# Binding an exposed loop and strand on trans-aconitate 2-methyltransferase

This site on bacterial trans-aconitate 2-methyltransferase poses a mixed chemical problem. One short stretch of loop and strand presents acidic, basic and greasy side chains, interspersed with exposed backbone. An antibody that covers it has to make up for the water it strips from all those polar groups.

The target sequence: MPIGTFVRSLLGPWERPISDIYRNIFINQADLTHQIHKWVNPEIILELGCGEGALTELLASAYPSSHIIGIDITPRVGRMFQGNLDHVRFEQKSIQEFVAETPQSVDLVVISDVMHHVPWSMHEEFLTYAGKSLKPNGYIVLKDWRKNNSPIHYLCYLLDLYITGDKVKHKTTEQFRDMIYKLFGKQSIILESTVRPWKNNIVFLIKISS

The starting antibody Fv: VH: QVQLQESGPGLVKPSETLSLTCTVSGFSISRYGLHWVRQAPGKGLEWLGVIRTDGYTHYNTPFTSRLTISVDTSKNQFSLKLSSVTAADTAVYYCARLRQLVFDHWGQGTLVTVSS VL: EIVLTQSPDFQSVTPKEKVTITCRASQSVTDFLHWYQQKPDQSPKLLIKHATTLQSGIPSRFSGSGSGTDFTLTINSLEAEDAATYYCQQSYSYPYTFGQGTKLEIK

All structures and effects here come from computation, not from experiment. Numbering runs sequentially along each chain. Antibody residues are marked VH or VL, and unmarked residues belong to the target. Each mutant is built on the baseline, the best design so far, and compared with it.

## VL CDR3 and the VH loops around D86

We begin with Y to L at VL position 92, where the tyrosine rests against I44 and hydrogen bonds to H67 through its backbone. Predicted affinity holds steady, so the baseline stays. Leucine keeps both contacts, suggesting that the ring is dispensable.

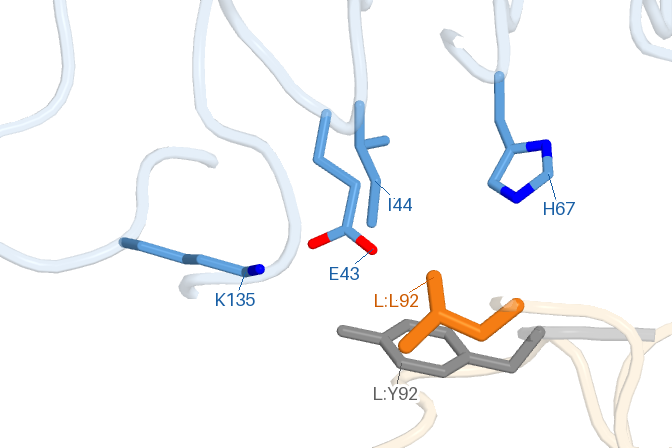
Y to L at VL 92 near I44 and H67, with the old side chain gray, the new one orange and target residues blue. Throughout, dashed lines are the polar contacts of just the one model drawn; the description keeps to bonds found in a majority of the models.

The next mutant pairs G to K at VH position 33 with R to K at VH 52. The glycine grazes D86, while the arginine forms a salt bridge with it and hydrogen bonds to the P64 backbone. Together the changes produce a large loss in predicted binding, and no reliable complex emerges. Crowding at VH 33 or losing arginine's branched hydrogen bond donors could be responsible.

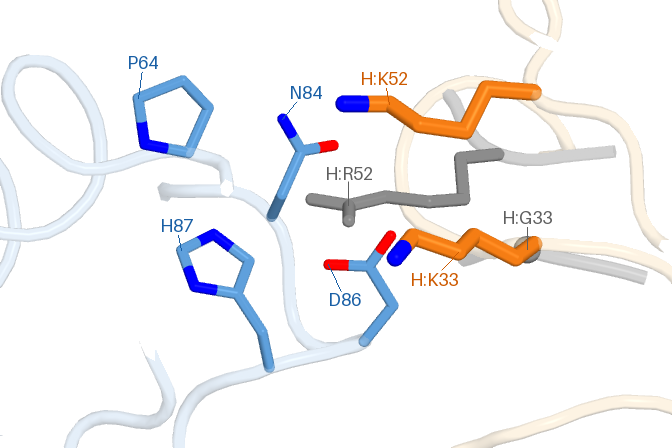
R to K at VH 52 and G to K at VH 33, near P64 and D86.

Next come L to Q at VH position 101 and S to K at VL 93. The leucine lies against H67 and H87, and the serine has no lasting contact. The pair leaves the modelled hold on the target much tighter and becomes the baseline.

VH Q101 hydrogen bonds to R89 and to the backbones of I68, D86 and H87, while VL K93 forms a salt bridge with E43. Glutamine's amide probably satisfies polar groups that leucine merely covers, though either change could drive the gain.

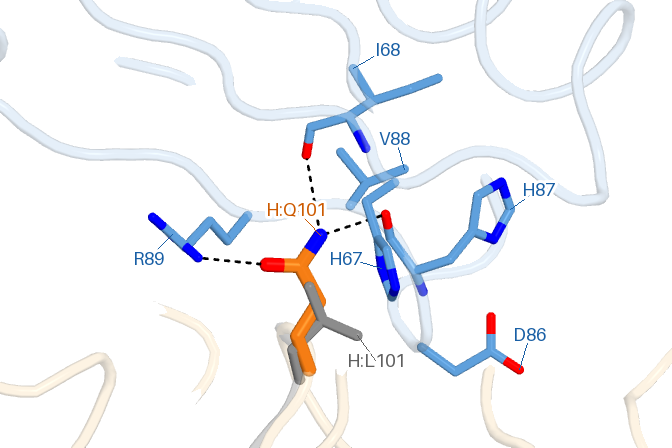
L to Q at VH 101, among H67, I68, D86, H87 and R89.

## The VL contacts with R89 and I44

D to Q at VL position 31 replaces an aspartate that forms a salt bridge with R89, touches T102 and sits near the like-charged E91. The predicted interaction is weaker than the baseline's. Glutamine still touches T102 and hydrogen bonds to R89, but VL H50 loses its own hydrogen bond to that arginine. The charge pair seems worth more than relief from E91.

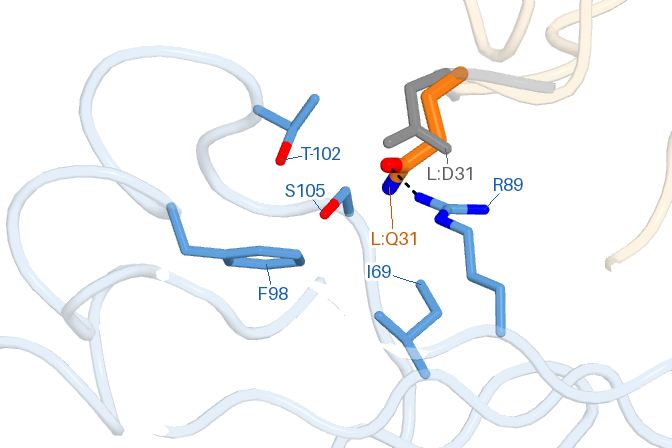
D to Q at VL 31, beside R89 and T102.

Y to L at VL position 92 now returns in a different setting, where the tyrosine also hydrogen bonds to E43 and K135. The computed interface is likely better than the baseline's, and the change is kept. Leucine preserves the I44 and H67 contacts, and VL Y94 gains a hydrogen bond to H87. Perhaps tyrosine competes with the recently added VL K93 for E43, which would explain why the same change is neutral without that lysine.

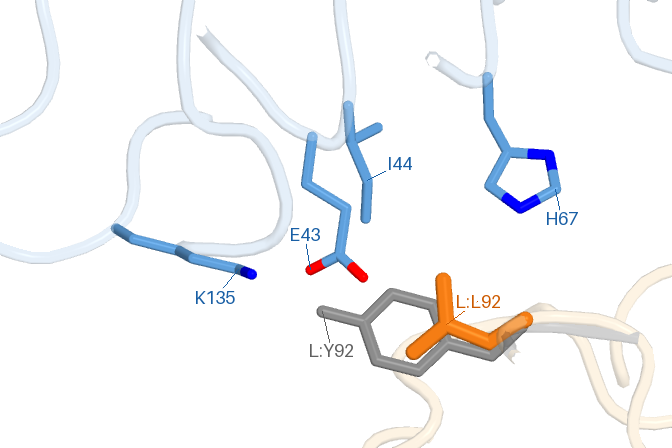
Y to L at VL 92, with E43, I44, H67 and K135.

## The VH rim near N84 and L85

One mutant combines three VH changes: I to L at position 29, T to G at 53 and R to S at 99. The isoleucine has no stable contact, the threonine hydrogen bonds to N84, and the arginine brushes L85. The modelled interface is plausibly as stable as before, so the baseline stands. The N84 bond disappears, possibly offset by new contacts such as a hydrogen bond from VH H35 to D86.

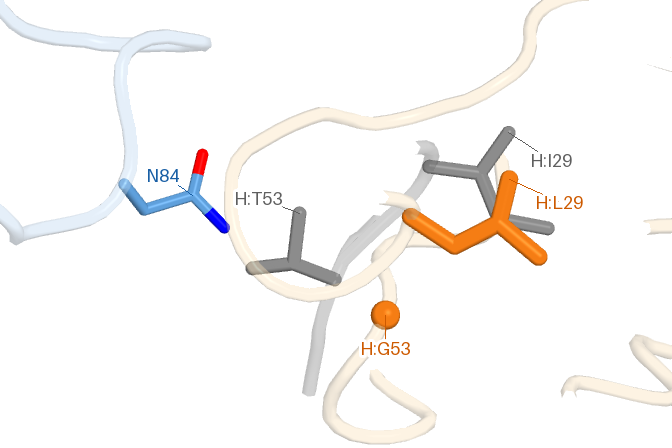
T to G at VH 53 and I to L at VH 29, with N84.

A related mutant repeats T to G at VH 53 and R to S at VH 99, this time with Y to K at VH 56, whose tyrosine makes no steady contact. Predicted affinity improves, and all three changes join the baseline. VH K56 does not engage the target either, although VH R31 gains a hydrogen bond to the Q82 backbone. The contacts do not clearly explain why this trio fares better.

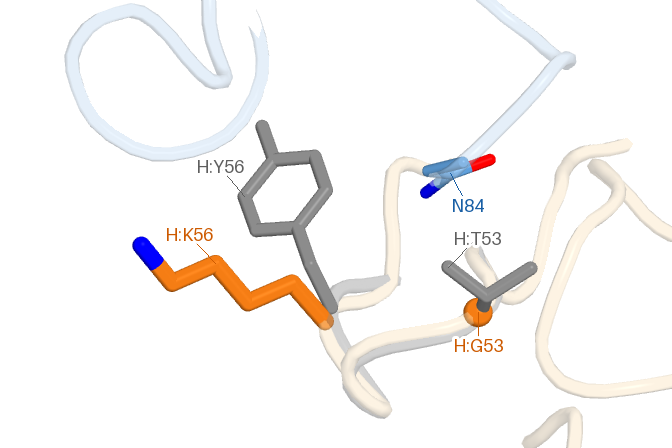
T to G at VH 53 and Y to K at VH 56, with N84.

## The CDR1 loops and VL CDR2

Here Y to W at VH position 32 and G to D at VH 33 accompany D to R at VL 31. The old residues respectively lean on L85, graze D86 and pair with R89. The changes produce a large loss in predicted binding, with no dependable structure to inspect. Repulsion is a reasonable guess, since they would put an acid near D86 and a base near R89.

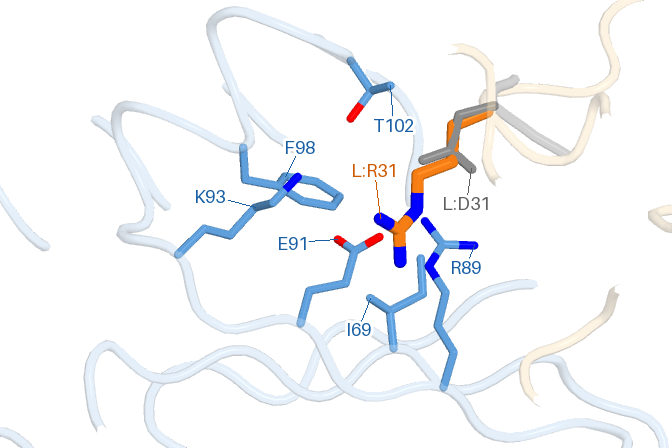
D to R at VL 31, overlaid on the earlier design's pose near R89 and E91.

Another mutant carries R to T at VH position 31, H to E at VL 50 and T to Y at VL 52. The arginine hydrogen bonds to the backbone of F81, Q82 and G83, the histidine lies against R89, and the threonine skims E101. The predicted hold is much looser. VH T31 lacks those three bonds, VL Y52 rests on E101, and VL E50 sits near E91. Repulsion between the two glutamates may contribute, but no change is isolated.

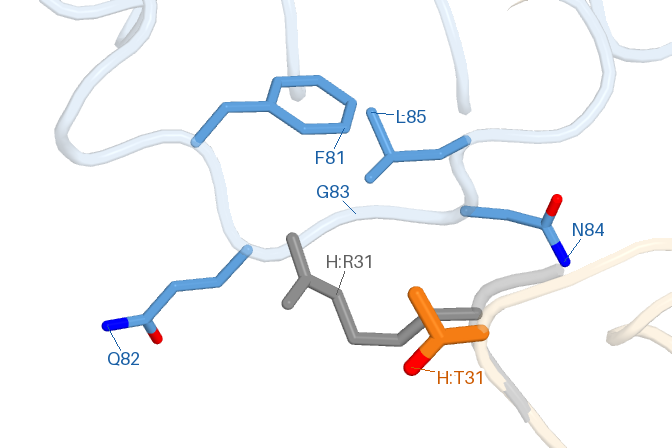
R to T at VH 31, beside the target loop from F81 to L85.

H to D at VL position 50 alters only the histidine that lies against R89. The computed interaction is weaker than the baseline's. Aspartate gains a salt bridge to R89 but, like glutamate, approaches E91. That repulsion, plus the cost of shedding water, probably outweighs the new pairing.

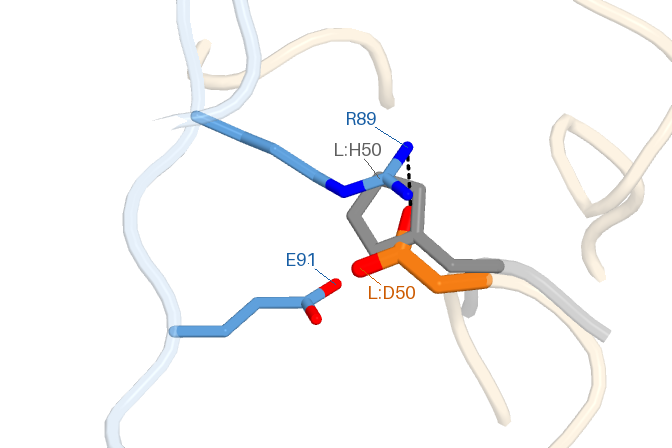
H to D at VL 50, with R89 and E91.

## Both chains along the loop and strand

R to L at VH position 52 comes with L to I at VH 98 and D to E at VL 31. The arginine bonds to P64 and D86, the leucine touches D86, and the aspartate pairs with R89. The computed interface is likely worse. VL E31 keeps its salt bridge, whereas VH L52 offers only nonpolar contact with D86 and H87, and VH I98 scarcely reaches D86. Leaving D86 without its charged partner is a plausible cause.

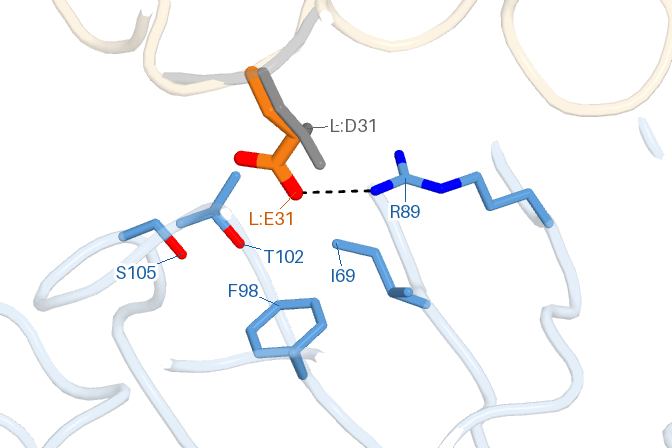
D to E at VL 31, near R89 and T102.

Now take R to V at VH position 31, D to S at VH 54 and T to H at VL 53. The arginine holds the backbone from F81 to G83, while the other two lightly touch N84 and E91, respectively. The modelled interface is plausibly as stable as before, and the baseline is unchanged. VH V31 keeps only its backbone bond to L85, and VH S54 has no steady contact. New hydrogen bonds from VL H53 to the target's K93 and E101 may compensate.

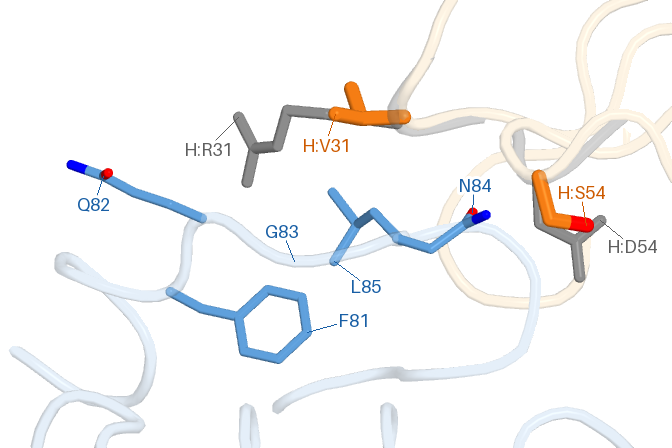
R to V at VH 31 and D to S at VH 54, along target residues F81 to L85.

A further mutant has R to E at VH position 52, Q to L at VH 101 and D to N at VL 31. These replace the salt bridge partners of D86 and R89, along with the glutamine that bonds to the I68 and H87 backbones. Predicted affinity declines sharply. VH E52 faces the like-charged D86, VH L101 merely rests against H67 and H87, and VL N31 offers R89 only a hydrogen bond. All three losses may contribute.

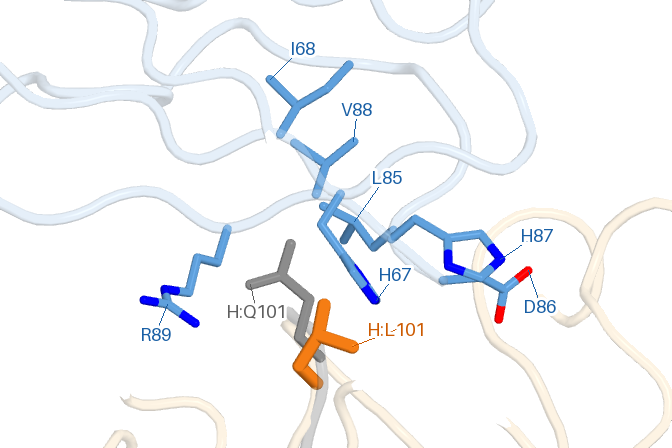
Q to L at VH 101, surrounded by H67, I68, H87 and R89.

Y to F at VH position 32 and L to I at VH 98 are joined by D to L at VL 31. The old residues contact L85, D86 and R89, in that order. The combination produces a large loss in predicted binding. Both VH replacements keep their contacts, while VL L31 touches only T102. Losing the polar partner for R89 is the likeliest explanation, in line with the glutamine mutant at this position.

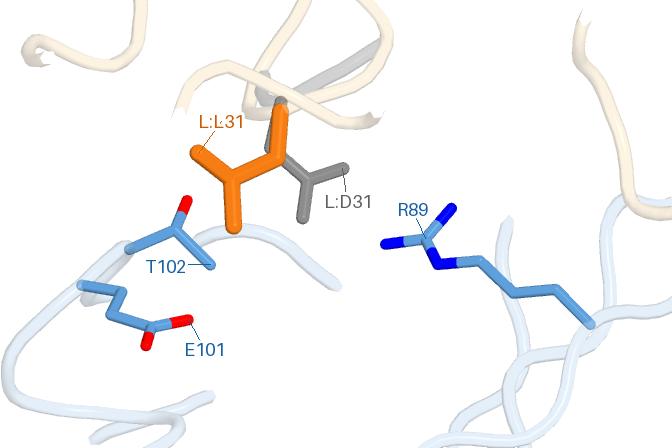
D to L at VL 31, with R89, E101 and T102.

## What this target wants

The best design overall is predicted to bind far better than the start. In VH it carries T to G at position 53, Y to K at 56, R to S at 99 and L to Q at 101. In VL it carries Y to L at 92 and S to K at 93.

Its sequence: VH: QVQLQESGPGLVKPSETLSLTCTVSGFSISRYGLHWVRQAPGKGLEWLGVIRGDGKTHYNTPFTSRLTISVDTSKNQFSLKLSSVTAADTAVYYCARLSQQVFDHWGQGTLVTVSS VL: EIVLTQSPDFQSVTPKEKVTITCRASQSVTDFLHWYQQKPDQSPKLLIKHATTLQSGIPSRFSGSGSGTDFTLTINSLEAEDAATYYCQQSLKYPYTFGQGTKLEIK

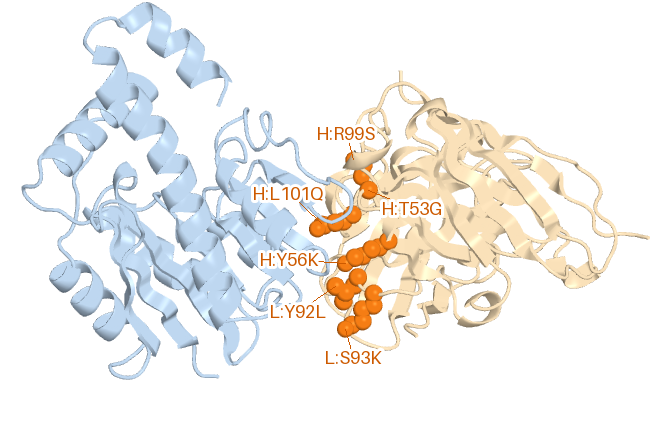
The final complex, with the target pale blue, the antibody pale orange and side chains that differ from the start as orange spheres.

The predictions favor a polar center, with glutamine at VH 101 bonding to exposed backbone, and three charge pairs around it: VH R52 with D86, VL D31 with R89, and VL K93 with E43. Of these four positions, only VL 31 is tested on its own. Hydrophobic contacts complete the interface, with VH Y32 on L85, VL F32 on H67 and I69, and VL L92 on I44. VH R31 adds bonds to the target backbone, though its side chain appears replaceable when other contacts form.

The predictions disfavor removing the negative charge at VL 31 or placing an acid at VL 50, near E91. Combinations that replace VH R52 or put a charged side chain in place of VH G33 also fare poorly. On this surface, judge each new charge against all of its neighbors, since one added salt bridge can come with a nearby repulsion.